# Editing a nanobody against a Streptomyces DUF4279 protein

Our target is a DUF4279 domain-containing protein from Streptomyces.

Here is its sequence: MNQQARPGESWTLTDVTLLIQKPDLDPEDVTRRLDIQPSAVRNPGVDRWGPPGETSGQWRLQCDERTTRTFSEQLHFILAAAEGRTSVLQSLNAEGCEISIVIGGYAANDSQLSLTAAELIRLARLDIPLTLTPSLSER

And here is the starting nanobody, numbered sequentially along its chain: EVQLVESGGGLVQAGGSLRLSCAASGSSFRLSILGWYRQAPGKQRVVVASINPLGSTTYSNSVKGRFTISRDNAKNTVYLQMNSLKPEDTAVYYCWLQDFIGFQYWGQGTQVTVSS

Computed backbone of the complex, before any changes:
């Protein structure tokens, strides 16, 4: 089995998301305060067809499909958006919002997701948790 | 907000064909798993077909060989081509999307009625 033949390959179908969630989140308020149109929102409550029980409200900024060329470009877009709004993000966090940067993608065996030192410094300055959600499913 | 709008349902004679379409709005379509579910009167909603971001498809046994799911990422649209329709295919068909974070979204449904 040649499962170890691809060192250094990157994850595929990556996306980087700024995620803000809270049980009683008002996504329109988040939009106004950040002055950013979100890519997707979820209002709090019970969704007729969604998961059982009550769901938290969510506000998400994701990379535009037209700009999803590389992981680096996706990360830099999200970093720039967050860096422009740090005081608003800090206020939202103090009000009980959970704020995170989520990196997803399809990770083949021995593939990598690499961040530069400069990118790590930018992430550290934001003081926002980084969450990695790789998919290994081929189905 | 991600929204899904189905079209293409209707009344058709047994043995006929229909093509369902579902247009999605939102920025995560190409990274999402897409599918079709159906619910016959008095029955539970069940999966019909799904297609993942890499193009891999899955079908329920009752529709294999007759139905084909496909996706067009440029148009943010998923299709269900339904051939050799039978009266037992009569149901409300729902478009379904699961994004890469795991959240699921449903359309309002489109009625398909197959007369004998």
């Amino acid at each position: 089995m040649n499962q170890q033949a691809r060192p250094g390959e990157s994850w595929t179908l990556t996306d980087v998301t700024l995620l803000i969630q809270k049980p009683d989140l008002d996504p329109e308020d988040v939009t106004r305060r950040l002055d950013i149109q979100p890519s997707a929102v979820r209002n709090p409550g019970v969704d007729r067809w969604g998961p059982p029980g009550e769901t938290s409200g969510q506000w998400r900024l994701q990379c535009d499909e037209r700009t999803t060329r590389t992981f680096s470009e996706q990360l830099h877009f999200i970093l720039a958006a967050a860096e422009g709004r740090t005081s608003v993000l800090q206020s939202l966090n103090a009000e009980g919002c959970e704020i995170s940067i989520v990196i997803g993608g399809y990770a083949a065996n021995d593939s990598q997701l690499s961040l530069t030192a400069a990118e790590l410094i930018r992430l550290a300055r934001l003081d926002i948790p980084l969450t990695l959600t790789p998919s290994l499913s081929e189905r | 907000e991600v929204q899904l709008v189905e079209s293409g349902g209707g009344l058709v004679q047994a043995g006929g064909s229909l093509r369902l379409s579902c247009a999605a709005s939102g920025s995560s379509f190409r990274l999402s798993i897409l599918g079709w579910y159906r619910q016959a009167p008095g029955k539970q909603r069940v999966v019909v077909a799904s297609i993942n971001p890499l193009g891999s498809t899955t079908y329920s046994n009752s529709v294999k060989g007759r139905f084909t799911i496909s996706r067009d990422n440029a148009k943010n649209t998923v299709y269900l081509q339904m051939n050799s329709l039978k009266p037992e295919d009569t149901a409300v068909y729902y478009c379904w999307l699961q994004d890469f974070i795991g959240f699921q979204y449903w359309g309002q449904g489109t009625q398909v009625t197959v007369s004998s």

Every structure, and every verdict on whether binding rises, falls or holds, is computed rather than measured.

## Trial 1: L54H

We begin with L54H in the binder's CDR2. The starting design is our reference, meaning the best so far, but it has no reliable placement on the target, so Leu54 has no known partners. L54H leaves the predicted hold looser. This variant cannot be placed either, so contacts offer no explanation.

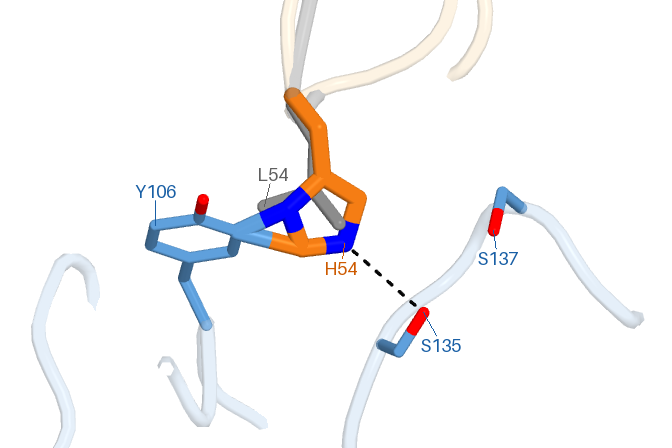
L54H near target Tyr106, Ser135 and Ser137, with the old binder laid onto the new pose, the old side chain gray, the new one orange and target residues blue. Throughout, dashed lines are the polar contacts of just the one model drawn; the description keeps to bonds found in a majority of the models.

## Trial 2: R30T/F103K/Q104Y/Y105Q

Next come R30T in CDR1 and F103K/Q104Y/Y105Q in CDR3, again without earlier contacts to consult. With these edits, the binder is expected to bind less readily. Its position remains uncertain, and we cannot blame any one edit.

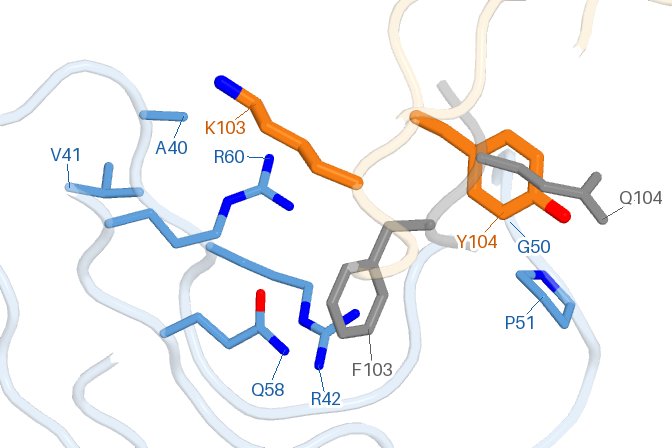
Q104Y and F103K, with target Arg42, Gln58 and Arg60.

## Trial 3: R30S/P53V/L54G/F100P

R30S/P53V/L54G/F100P alters all three binder CDRs, at residues whose partners are unknown. Next to the reference, this variant is predicted to bind worse. No dependable pose emerges. Moving prolines and adding glycine could reshape the loops, but that is conjecture.

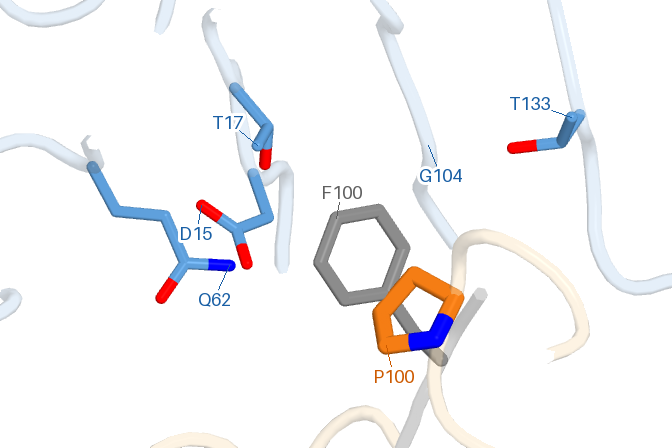
F100P, with target Asp15, Thr17 and Thr133.

## Trial 4: G26V

G26V gives a branched side chain to a CDR1 glycine with no established contacts. It leaves the modelled hold looser than the reference's. With the pose still unresolved, we cannot say why.

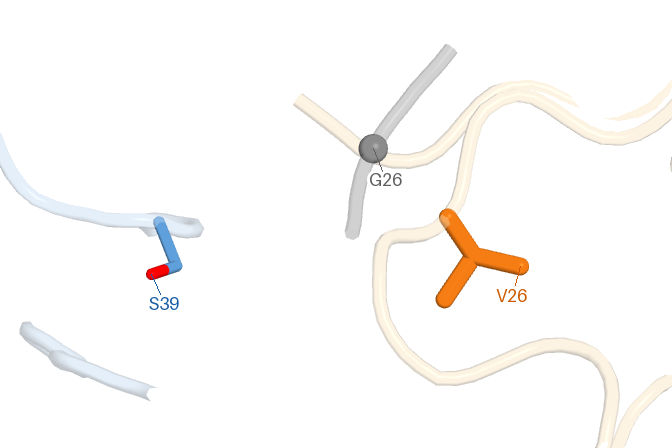
G26V, with target Ser39.

## Trial 5: F100Y

Still on the starting design, F100Y adds a hydroxyl to Phe100 in CDR3, whose partners are likewise unknown. The binder is now predicted to bind more readily, and it becomes the reference.

We also get a credible pose. Binder Tyr100 lies against Asp15 and Gly104 in the target's strands, hydrogen-bonds to target Thr17, and uses its backbone to bond with target Thr133. The hydroxyl probably helps anchor the ring on this partly polar surface.

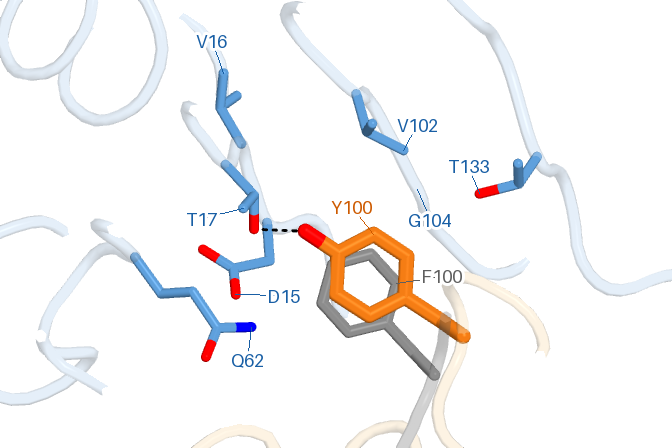
F100Y, with target Asp15, Thr17, Gly104 and Thr133.

## Trial 6: I101T

Next door, binder Ile101 rests against target Thr17 and Arg60, and I101T makes it smaller and more polar. Compared with the reference, the variant is computed to bind worse. The pose becomes uncertain again, suggesting that isoleucine's nonpolar bulk helps seat CDR3.

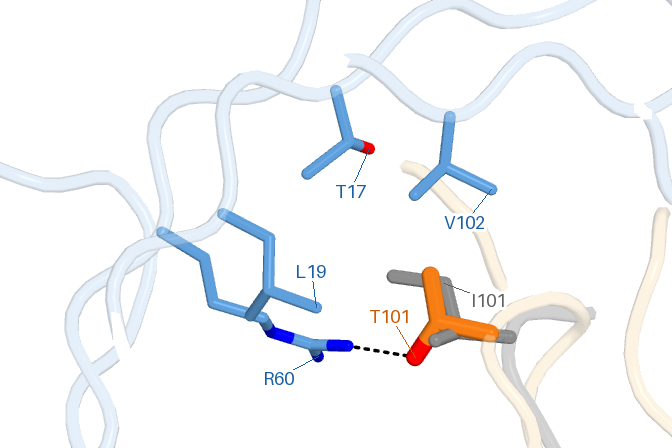
I101T, with target Thr17, Leu19 and Arg60.

## Trial 7: S56G/T58V/D99N/Y100S

Now consider S56G/T58V/D99N/Y100S. In CDR2, Ser56 has no lasting partner and Thr58 grazes target Glu138. In CDR3, Asp99 forms a salt bridge with target Arg60, while Tyr100 sits on the strands we just met.

These edits leave the predicted hold far looser, with no trustworthy pose. Losing the charge at 99 and the ring at 100 seems the likeliest cause, although this trial cannot separate the edits.

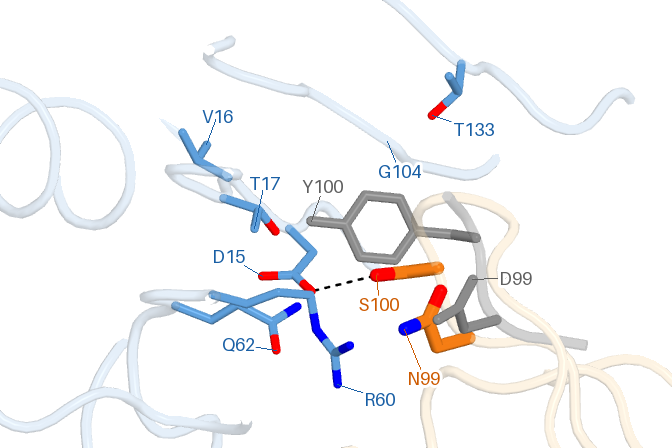
Y100S and D99N, with target Asp15, Thr17 and Arg60.

## Trial 8: L54T

L54T shortens a CDR2 leucine that touches target Leu13 and Tyr106. Carrying it, the binder is expected to bind about as before, and the reference stays. Thr54 keeps the Tyr106 contact, so reaching Leu13 from here appears to matter little.

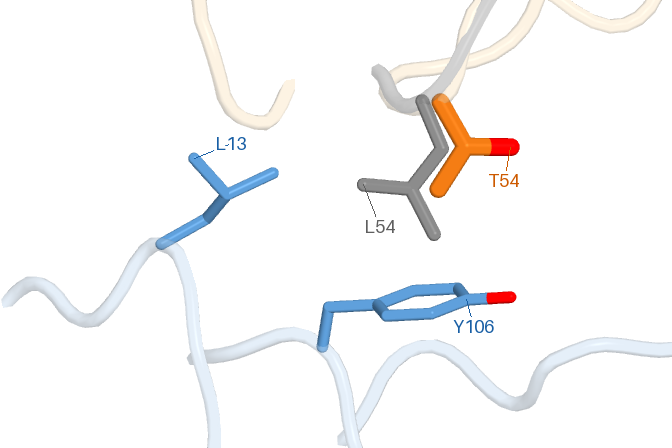
L54T, with target Leu13 and Tyr106.

## Trial 9: I101S

I101S returns us to the binder isoleucine lying against target Thr17 and Arg60. Next to the reference, this variant is predicted to bind far worse. It has no reliable placement. Serine retains even less of isoleucine's carbon than threonine does and costs more, which fits a need for nonpolar bulk.

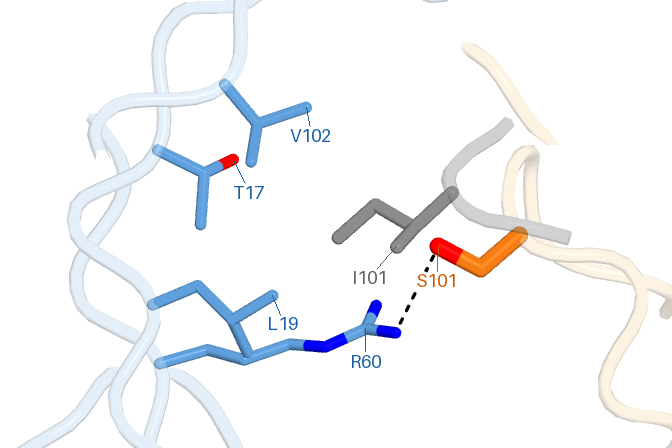
I101S, with target Thr17, Arg60 and Val102.

## Trial 10: Y105W

Y105W enlarges a CDR3 ring that leans on target Arg42 and hydrogen-bonds to target Arg60. It leaves the modelled hold tighter, so we carry it forward.

Trp105 stays against Arg42 but gives up the hydrogen bond. Meanwhile the binder's framework engages a target loop: Arg45 bonds to the backbone of target Trp49, and Trp106 meets target Gly50. The broader ring may suit arginine's flat, charged end, and may also settle the framework closer.

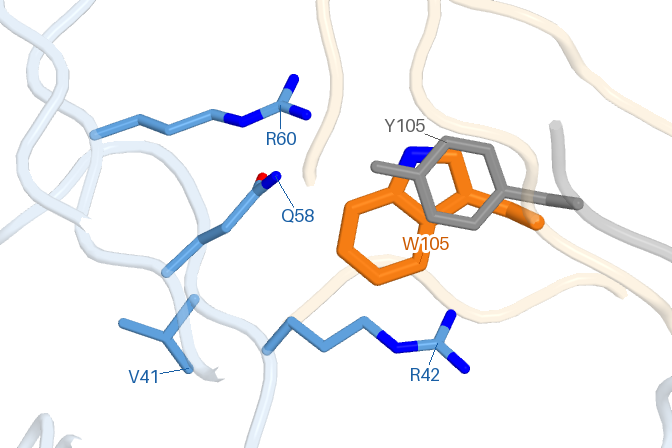
Y105W, with target Arg42, Gln58 and Arg60.

## Trial 11: Q104S

Q104S trims a CDR3 glutamine whose backbone hydrogen-bonds to target Arg42. So edited, the binder is predicted to bind much as before, and the reference keeps Gln104. The bond survives, presumably because it does not need the side chain. Binder Leu31 also picks up target Thr14, without evident benefit.

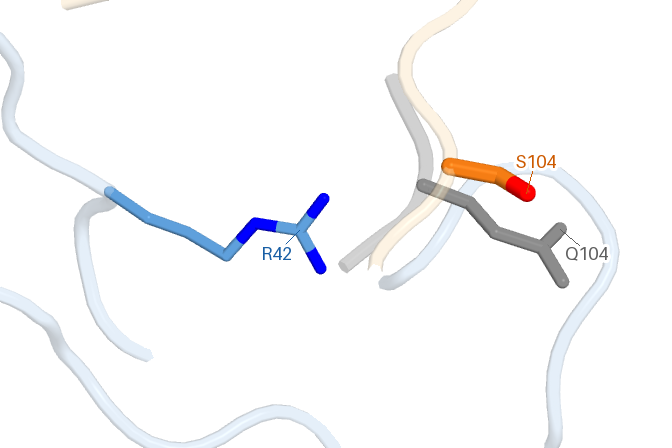
Q104S, with target Arg42.

## Trial 12: S28R/L31I/F103S/Q104S

Here we have S28R/L31I/F103S/Q104S. In CDR1, Ser28 only brushes target Asp15 and Gln62, and Leu31 contacts target Leu13 and Asp15. In CDR3, Phe103 lies against target Arg42 and Gln58, and Gln104 makes its backbone bond. Beside the reference, this variant is computed to bind far better, and all its edits go forward.

Binder Arg28 now forms salt bridges with target Asp15 and Glu65, and hydrogen-bonds to target Gln62 and the Cys63 backbone. Binder Ser103 hydrogen-bonds to target Gln58 and Arg60, while positions 31 and 104 keep their partners. Elsewhere, binder Tyr100 gains target Ile103, and binder Arg30 leaves target Glu65.

A long, positive side chain plausibly suits that acidic patch, and serine may suit its polar neighbours, but neither edit is tried alone.

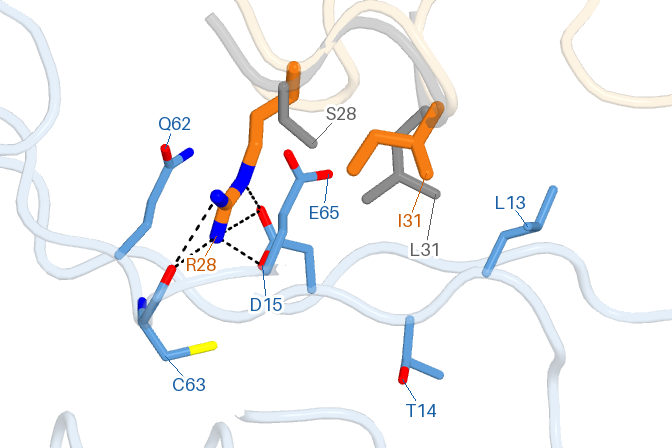
S28R and L31I, with target Leu13, Asp15, Gln62 and Glu65.

## Trial 13: Y100W

Y100W enlarges binder Tyr100. By now this residue hydrogen-bonds to target Asp15 and Thr17, covers target Val102, Ile103 and Gly104, and retains its backbone bond to target Thr133. The edit leaves the predicted hold far looser.

Trp100 covers much the same surface and still bonds to Asp15, but the bonds to Thr17 and Thr133 disappear. The larger ring probably disturbs a precise hydrogen-bonding geometry.

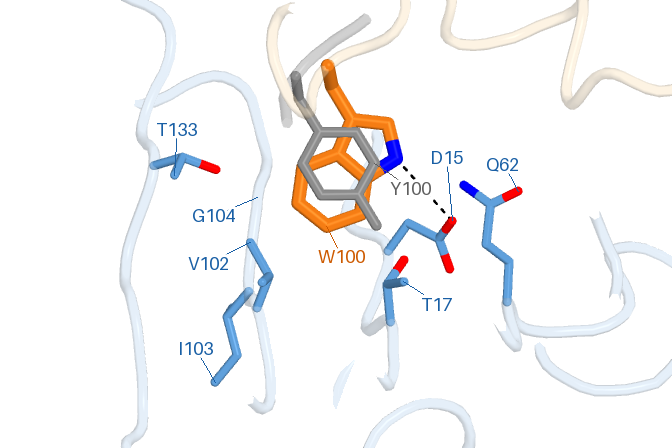
Y100W, with target Asp15, Thr17, Val102 and Thr133.

## Trial 14: Y100F

Y100F removes just the hydroxyl from that same tyrosine, the partner of target Asp15 and Thr17. The binder is now expected to bind less readily. Phe100 still touches target Asp15, Val102 and Gly104, but makes no hydrogen bonds to the target. This mirrors trial 5, and again points to the hydroxyl as an anchor.

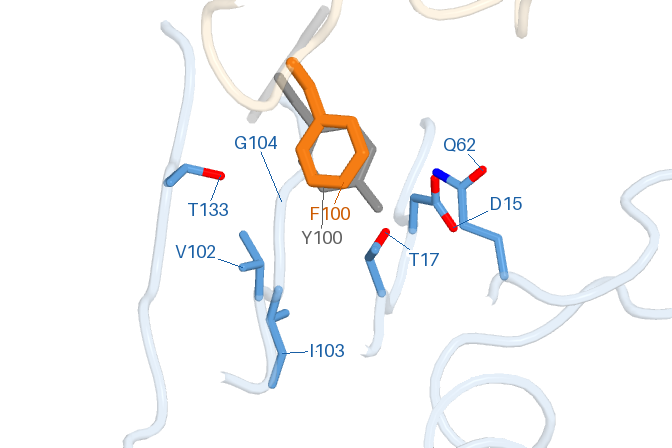
Y100F, with target Asp15, Thr17, Val102 and Gly104.

## Trial 15: I31K/L54V/S56R/W105Q

I31K/L54V/S56R/W105Q spans all three CDRs. In the reference, Ile31 touches target Leu13 and Asp15, Leu54 meets target Tyr106, Ser56 skims target Glu138, and Trp105 leans on target Arg42. Against that reference, the variant is predicted to bind worse.

Yet salt bridges appear, from binder Lys31 to Asp15 and from binder Arg56 to Glu138, and Val54 keeps Tyr106. On the other side, Lys31 misses Leu13, Gln105 hardly reaches target Arg42 and Asp47, binder Pro53 leaves Tyr106, and binder Tyr100 loses its Asp15 bond. Those losses may outweigh the new charge pairs, though no single edit can be blamed.

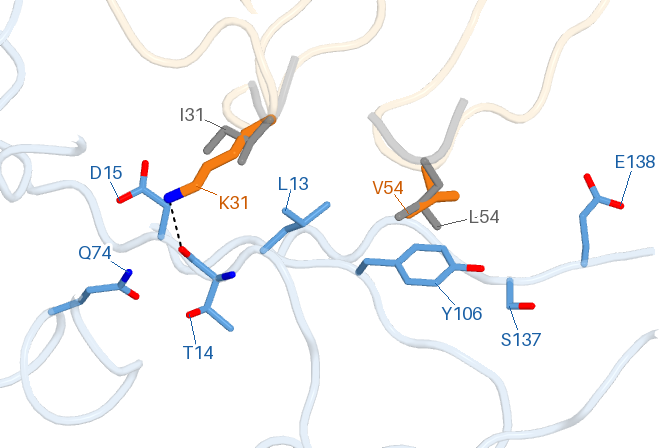
I31K and L54V, with target Leu13, Asp15 and Tyr106.

## Trial 16: S103H

S103H puts a ring where binder Ser103 hydrogen-bonds to target Gln58 and Arg60. It leaves the computed hold far looser than the reference's.

His103 bonds to target Arg42 instead, resting against it and Arg60. Farther off, binder Arg45 loses target Gly50 and Pro51, and binder Tyr100 loses its bond to target Asp15. Phenylalanine occupied position 103 in earlier poses, so a ring can fit. More likely, giving up serine's bonds shifts the surrounding interface.

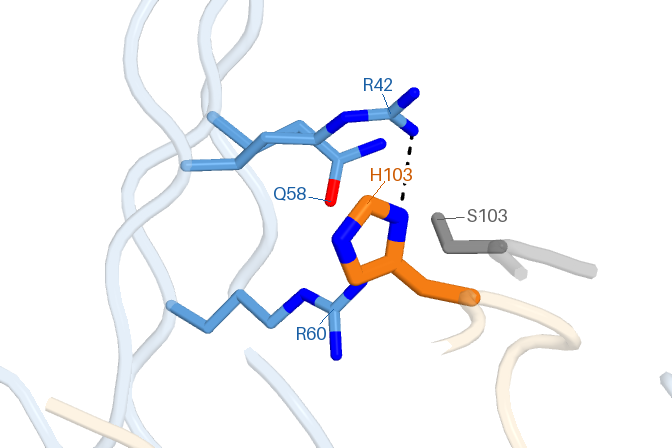
S103H, with target Arg42, Gln58 and Arg60.

## S28R/L31I/F100Y/F103S/Q104S/Y105W together

The best design overall comes from trial 12. Its interface is modelled with confidence, and it is predicted to bind far better than the start.

Here is its sequence: EVQLVESGGGLVQAGGSLRLSCAASGSRFRISILGWYRQAPGKQRVVVASINPLGSTTYSNSVKGRFTISRDNAKNTVYLQMNSLKPEDTAVYYCWLQDYIGSSWWGQGTQVTVSS

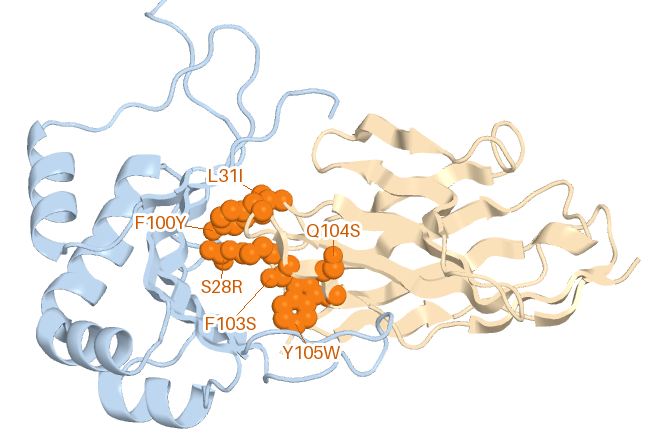
The whole final complex, with the target pale blue, the binder pale orange and side chains that differ from the start as orange spheres.

So what does this target want? The predictions favor a CDR3 with tyrosine at 100, offering both ring and hydroxyl to the target's strands, and nonpolar bulk at 101. They favor tryptophan at 105, against target Arg42, and serine over histidine at 103, beside target Gln58 and Arg60.

The favored design also pairs binder Arg28 with target Asp15 and Glu65, and binder Asp99 with target Arg60, although those positions change only in groups. Its Ile31, Pro53 and Leu54 supply nonpolar contact, and its framework meets the target loop around Trp49. Binder position 54 tolerates threonine, and 104 works through its backbone.

The predictions argue against replacing Tyr100, even with another aromatic, against small polar residues at 101, and against assuming that new salt bridges will repay lost packing and hydrogen bonds.